User: What surface does this nanobody cover on its target, a CpXC domain-containing protein from Clostridia?

Target: MGLWGKDIARTKYVGQVYVDQLSSVKKEKETLQRIAVRCENCGNNDYYSIYETSRLFRVLNISLVQCDTVYYFSCPECNFGFKLELEEFKVLEQIALINSKYLEGHISKSEFESSLRSM

Starting nanobody: QVQLVESGGGLVQTGDSLRLSCAASGRISSDWAMGWFRQAPGKERELVAAIFLSDDKTYYADFAKGRFTISRDNAKNMLYLRMSSLKPEDTAVYYCAALPNTLPFNQAEPYDYWGQGTQVTVSS

Predicted structure:
């Protein structure tokens, strides 16, 4: 029972980004240039989901240590995904947060549109 | 709580065929995916093929299309990879893996359950 017990993958949902939002941001920011606007596996052109996967190791059988965090931009229709670099994730996460606030009823349509424009 | 054990690897010659087997034990849900990954020395682990347990829909990496077939026997809780027309570049450790909740299926990191791997070596 070394320091490294079995590792466990934990994947959590971060949010979603619509293709039209992605297209708009790509015109403004080079950060997202390598991100395809259509799913390369199935052609989906509606929205993508963002996930975070972390590896968790039990240290000394006491606590879980999180390491090796990876972010994915995933197609909800076919579950095909590709890895995001951290800077790509940061931009997409901001968009996803605005989307979540609107979908959950926390901001108006006017506030939603204004928030997206100020990105 | 799910255990995966691969078998069927070995040393073969270019052009040979080989079938890998994966025995699964424990509780596997029909909304999972299973897959075969491989890792050559100095390279990252990469998807070879995946199968969705709900509908048996399959996916193949480009290098595998036309040469490899993923299949399963639900009654025996077995996953298979039949490999034909093997090439030296197919030399790798092959892993069986399971993905709860059909997250990104083409990436290794989300897979929770892994076998120990079975070595496949293709000589020229």
């Amino acid at each position: 029972m070394g320091l490294w017990g079995k590792d466990i993958a934990r994947t959590k949902y971060v949010g979603q980004v619509y293709v039209d939002q992605l297209s708009s941001v790509k015109k403004e920011k080079e950060t997202l240039q390598r991100i395809a606007v259509r799913c390369e596996n199935c052609g989906n052109n509606d929205y993508y989901s963002i996930y975070e996967t972390s590896r968790l190791f039990r240290v000394l059988n006491i606590s879980l240590v999180q390491c090796d965090t990876v972010y994915y931009f995933s197609c909800p229709e076919c579950n095909f995904g590709f890895k995001l670099e951290l800077e790509e994730f940061k931009v997409l996460e901001q968009i996803a947060l605005i989307n979540s606030k609107y979908l959950e009823g926390h901001i108006s349509k006017s506030e939603f549109e204004s928030s997206l424009r100020s990105m | 709580q799910v255990q995966l054990v691969e078998s069927g690897g070995g040393l073969v010659q270019t052009g040979d065929s080989l079938r890998l087997s994966c025995a699964a034990s424990g509780r596997i849900s029909s909304d999972w995916a299973m897959g075969w990954f491989r890792q050559a020395p100095g390279k990252e682990r990469e998807l070879v093929a995946a199968i969705f347990l709900s509908d048996d829909k399959t996916y193949y990496a480009d290098f595998a299309k036309g040469r490899f077939t993923i299949s399963r026997d639900n009654a025996k809780n077995m996953l298979y990879l039949r490999m034909s027309s093997l090439k030296p570049e197919d030399t790798a450790v092959y892993y069986c893996a399971a993905l709860p909740n059909t997250l990104p299926f083409n990436q290794a990191e989300p897979y929770d359950y892994w076998g120990q791997g079975t070595q496949v070596t293709v000589s020229s």

Expert: It covers mostly β-strands, including target residues Y51, Y72 and N79 through G81, mainly with its CDR3 loop. Numbering is sequential along each chain, with no antibody scheme. All structures and binding effects here are model predictions, which experiments might not bear out.

User: Each trial mutates the reference, the best nanobody so far. What does L103V+P104A do?

Expert: This CDR3 pair is predicted to boost binding. Valine keeps leucine's contact with target Y51 but gives up T11. Alanine still touches target Y72 and, unlike proline, has a backbone NH to offer. A backbone hydrogen bond to target N79 appears here as the one from binder F105 disappears. Neither mutation can be credited alone, and both enter the reference.

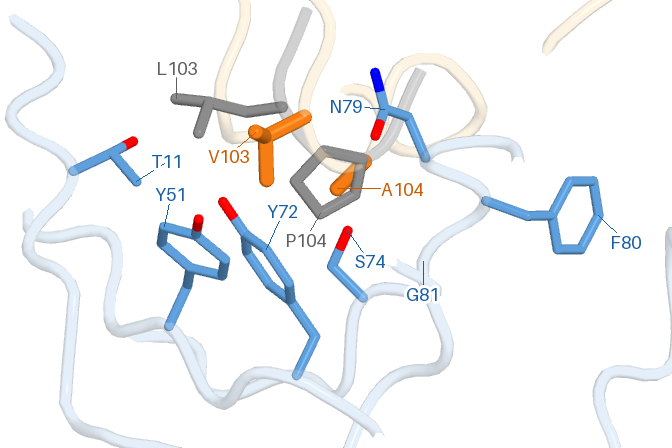
L103V+P104A near target Y51, Y72 and N79, with old side chains gray, new ones orange and target residues blue. Only one of the repeated predictions is pictured each time, with dashes for its possible hydrogen bonds; a bond that most other predictions lack is treated as absent in the text.

User: And T102L+Y111Q, also in CDR3?

Expert: It is expected to be a much weaker binder, with no reliable placement on the target. Leucine lacks the hydroxyl with which T102 can hydrogen-bond to target N79. Y111 bonds to target R55 through its backbone, which glutamine could also do, but the two effects cannot be separated.

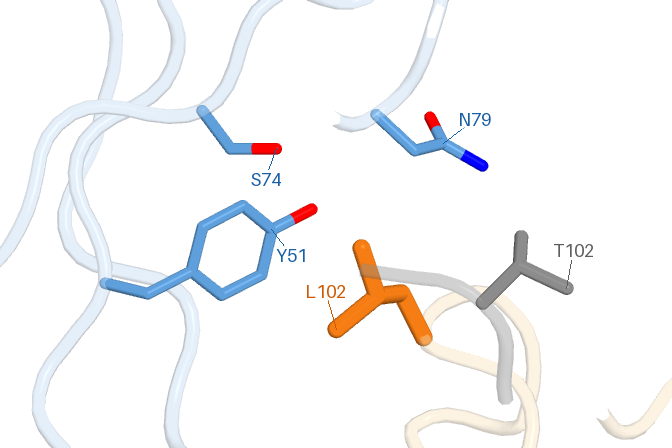
T102L laid onto the reference pose, near target Y51, S74 and N79.

User: What about D112Y?

Expert: Predicted binding is about unchanged, so the reference stays. The CDR3 aspartate only grazes target A9, whereas tyrosine lies against I8 and A9. Binder Y111 loses its backbone bond to target R55, perhaps cancelling the gain.

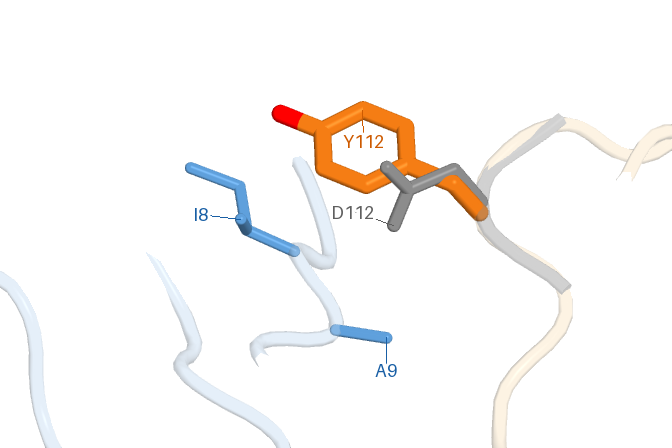
D112Y beside target I8 and A9.

User: How does N106S fare?

Expert: It is predicted to diminish binding sharply, and the binder's position becomes uncertain. N106, in CDR3, rests against target F80 and G81 and hydrogen-bonds to the G81 backbone. Serine may be too short to reach.

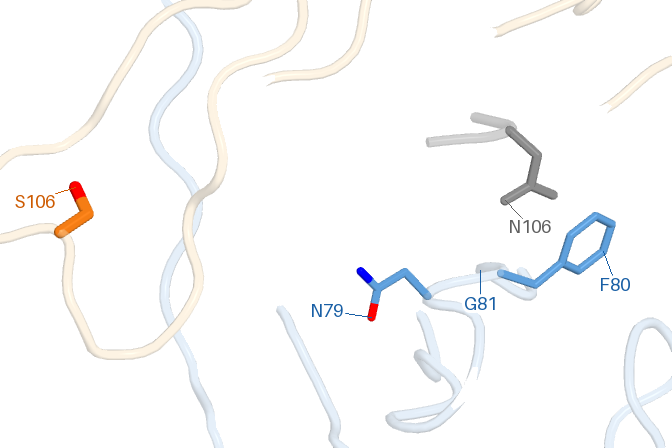
N106S superimposed on the reference pose, by target N79, F80 and G81.

User: What happens next door, with F105R?

Expert: This is expected to hurt badly, leaving no dependable pose. The phenylalanine lies against target N79 and F80, and a flexible, charged arginine is probably a poor substitute for an aromatic ring there.

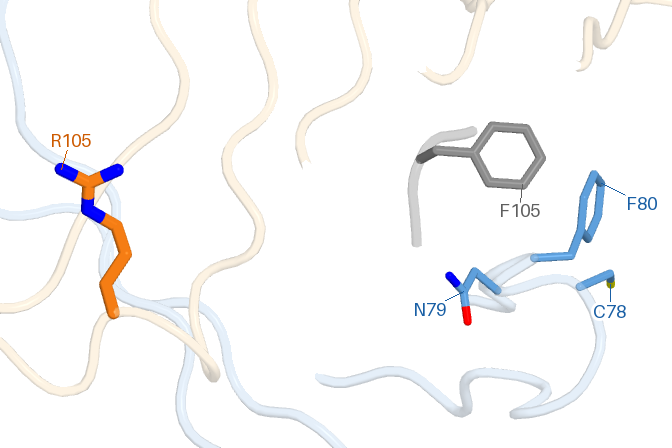
F105R laid onto the reference pose, near target C78, N79 and F80.

User: And Y59W+F105S?

Expert: A far weaker binder is expected, with no convincing fit. Y59, in CDR2, and F105 both touch target F80. Serine removes one ring while tryptophan enlarges the other, and either could disturb this aromatic cluster.

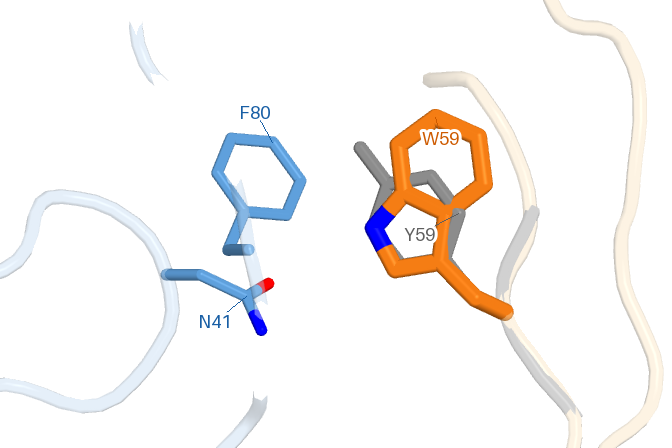
Y59W overlaid on the reference pose, near target N41 and F80.

User: What comes of V103W+E109Q?

Expert: Together these CDR3 mutations are predicted to diminish binding greatly, and no clear pose emerges. Tryptophan may be too bulky where valine meets target Y51. E109 touches target V70, bonds to R55 through its backbone and forms a salt bridge with K83, which neutral glutamine cannot do. Either mutation could be responsible.

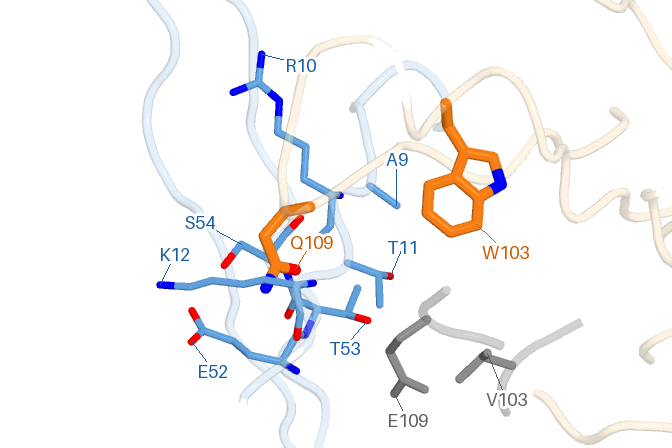
V103W+E109Q placed on the reference pose, near target A9 through K12 and E52 through S54.

User: How about Q107L?

Expert: It is expected to hurt severely, with the pose left unresolved. This CDR3 glutamine touches target K83 and hydrogen-bonds to the G81 backbone. Leucine has no polar group in its side chain, which likely leaves that backbone without a partner.

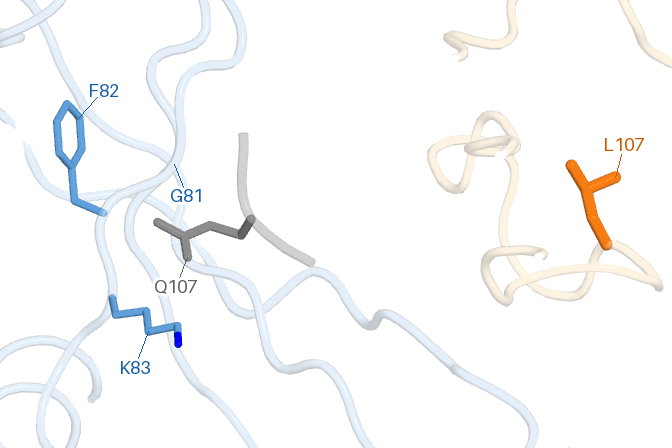
Q107L laid onto the reference pose, beside target G81, F82 and K83.

User: What does N106D do?

Expert: It is predicted to diminish binding steeply. Aspartate keeps the F80 contact and a hydrogen bond to the target's G81 backbone, though it fits less closely against G81, and binder Q107 loses touch with target K83. These modest shifts hardly explain so large a drop. Since serine also does poorly, the site may need both asparagine's length and its neutral amide.

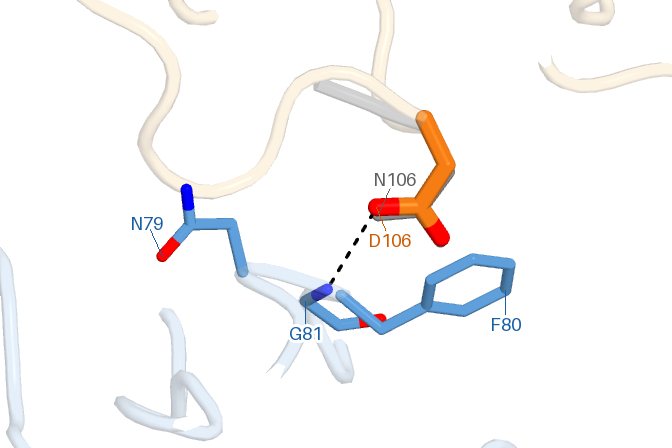
N106D beside target N79, F80 and G81.

User: And F105W?

Expert: This is expected to be a stronger binder. Tryptophan keeps the contacts with target N79 and F80, reaches N41 and hydrogen-bonds to the backbone of C78, the last two both in loops. Binder Y59 switches from target F80 to N41, and binder Q107 leaves K83. The indole probably suits the site by offering a larger aromatic face plus an NH donor. F105W joins the reference.

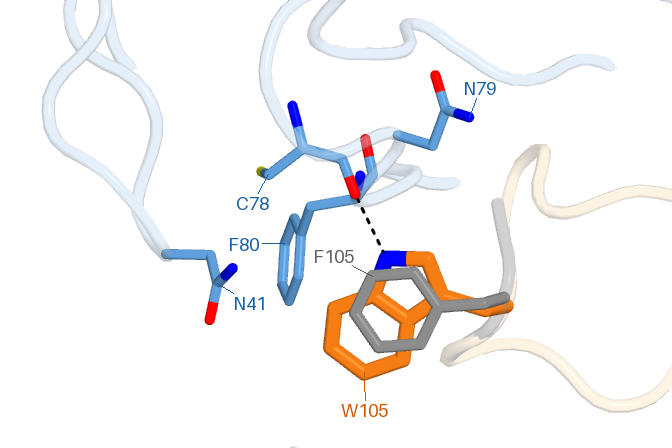
F105W among target N41, C78, N79 and F80.

User: What about W105F+P110A?

Expert: The pair is expected to hurt a great deal. Restoring phenylalanine gives up target N41 and the C78 bond, while binder Y59 returns to F80. Alanine at 110, in CDR3, keeps proline's contact with target Y72 and adds a backbone hydrogen bond to it, but binder E109 loses its own bond to Y72. The reversal undoes an earlier gain, and losing proline may also loosen the loop, though that is not tested alone.

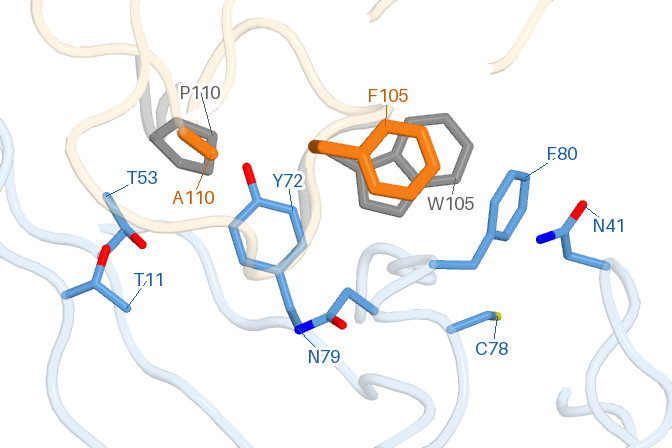
W105F+P110A with target N41, Y72, C78, N79 and F80.

User: How does Q107L fare on the current reference?

Expert: Again it is predicted to diminish binding sharply, with no trustworthy pose. Here the glutamine lies against target Y72 and still bonds to the G81 backbone. That bond is common to both references, suggesting it is what leucine cannot replace.

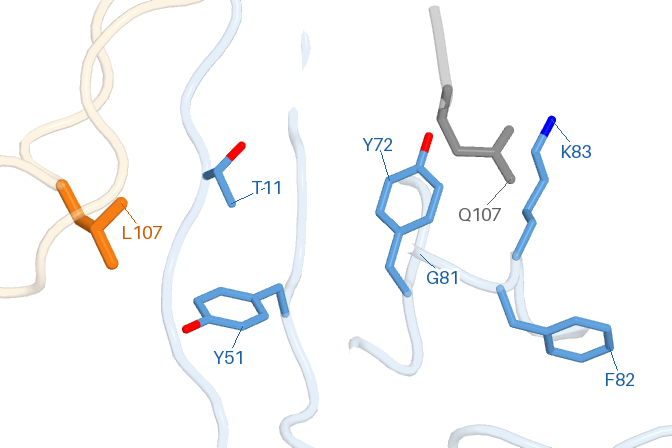
Q107L overlaid on the reference pose, near target Y72, G81 and K83.

User: And N106S+Q107D?

Expert: Expect a much weaker binder, whose placement is uncertain. Both amides that bond to the target's G81 backbone give way to shorter side chains, one of them charged. N106S already does poorly alone, so this says little about Q107D itself.

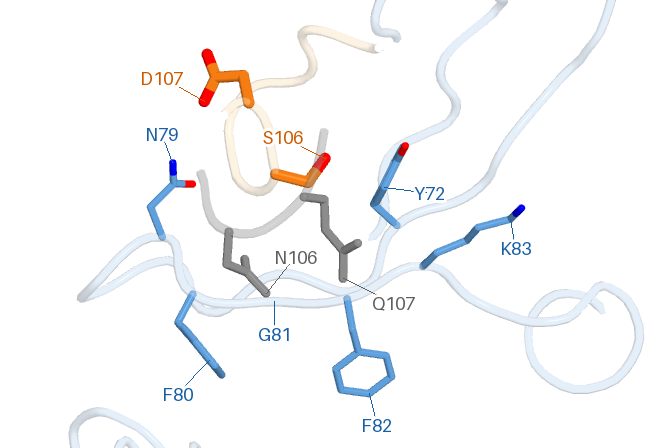
N106S+Q107D near target Y72, F80, G81 and K83.

User: What does L99K do?

Expert: It is expected to make little difference and is not kept. Neither leucine nor lysine at this CDR3 position touches the target consistently, which may be why the charge is tolerated. Binder D112 does settle against target A9, without evident benefit.

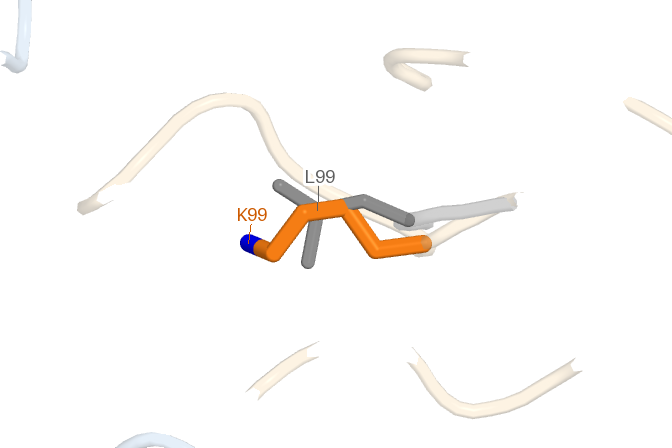
L99K, with no target residue close enough to be drawn.

User: What about T102L+Q107L?

Expert: This is predicted to diminish binding heavily, with no credible pose. The leucines remove the polar groups that bond to target N79 and the G81 backbone. Q107L alone could account for the drop, so the cost of T102L remains unknown.

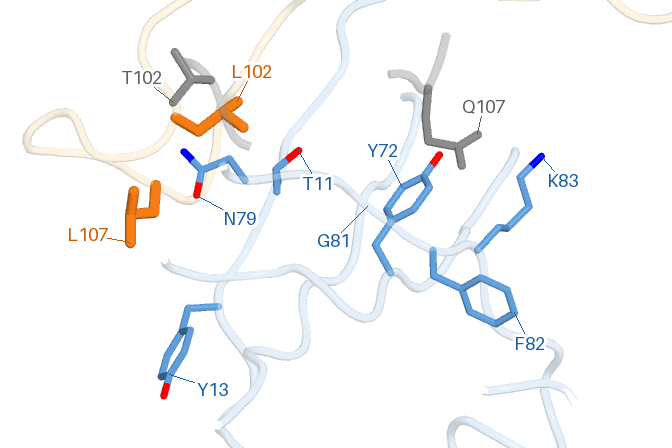
T102L+Q107L laid onto the reference pose, near target Y72, N79 and G81.

User: And D112S?

Expert: It is expected to help, and becomes part of the reference. Where aspartate only brushes target A9, serine hydrogen-bonds to its backbone. Tyrosine also removes the charge without a gain, so a small, well-placed hydroxyl is the likelier explanation.

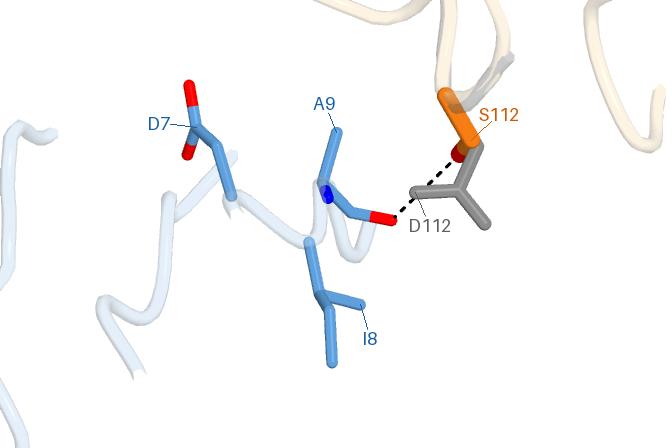
D112S beside target D7, I8 and A9.

User: Which design comes out best?

Expert: The one carrying L103V+P104A+F105W+D112S. It is expected to be a far stronger binder than the starting nanobody, and its interface is modelled with confidence.

Final nanobody: QVQLVESGGGLVQTGDSLRLSCAASGRISSDWAMGWFRQAPGKERELVAAIFLSDDKTYYADFAKGRFTISRDNAKNMLYLRMSSLKPEDTAVYYCAALPNTVAWNQAEPYSYWGQGTQVTVSS

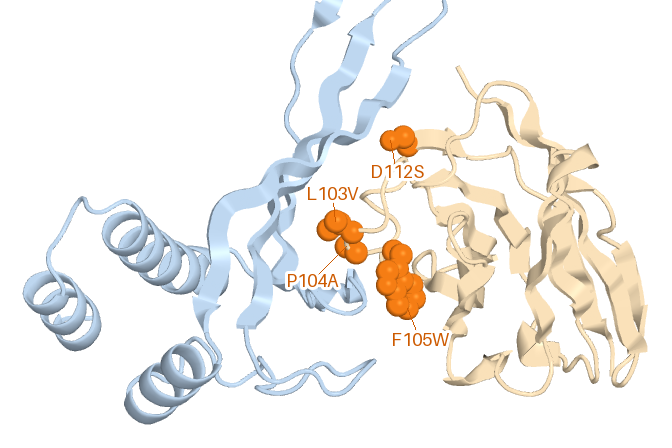
The whole final complex, with the target pale blue, the binder pale orange and side chains that differ from the start as orange spheres.

User: So what does this target want from a binder?

Expert: The predictions favor a CDR3 that hydrogen-bonds to the target's exposed backbone. The best-supported choices are tryptophan at binder position 105, against target N41 and C78 through F80, neutral amides at 106 and 107 for G81, and serine at 112 for A9. Valine at 103 and alanine at 104 are favored as a pair, meeting target Y51, Y72 and N79.

Binder T102 at N79, E109 at K83, P110 at Y72 and Y59 at N41 look worth keeping, though they are only ever changed alongside other mutations. The predictions argue against arginine at 105, serine or aspartate at 106, and leucine at 107, while tyrosine at 112 and lysine at 99 offer no expected gain.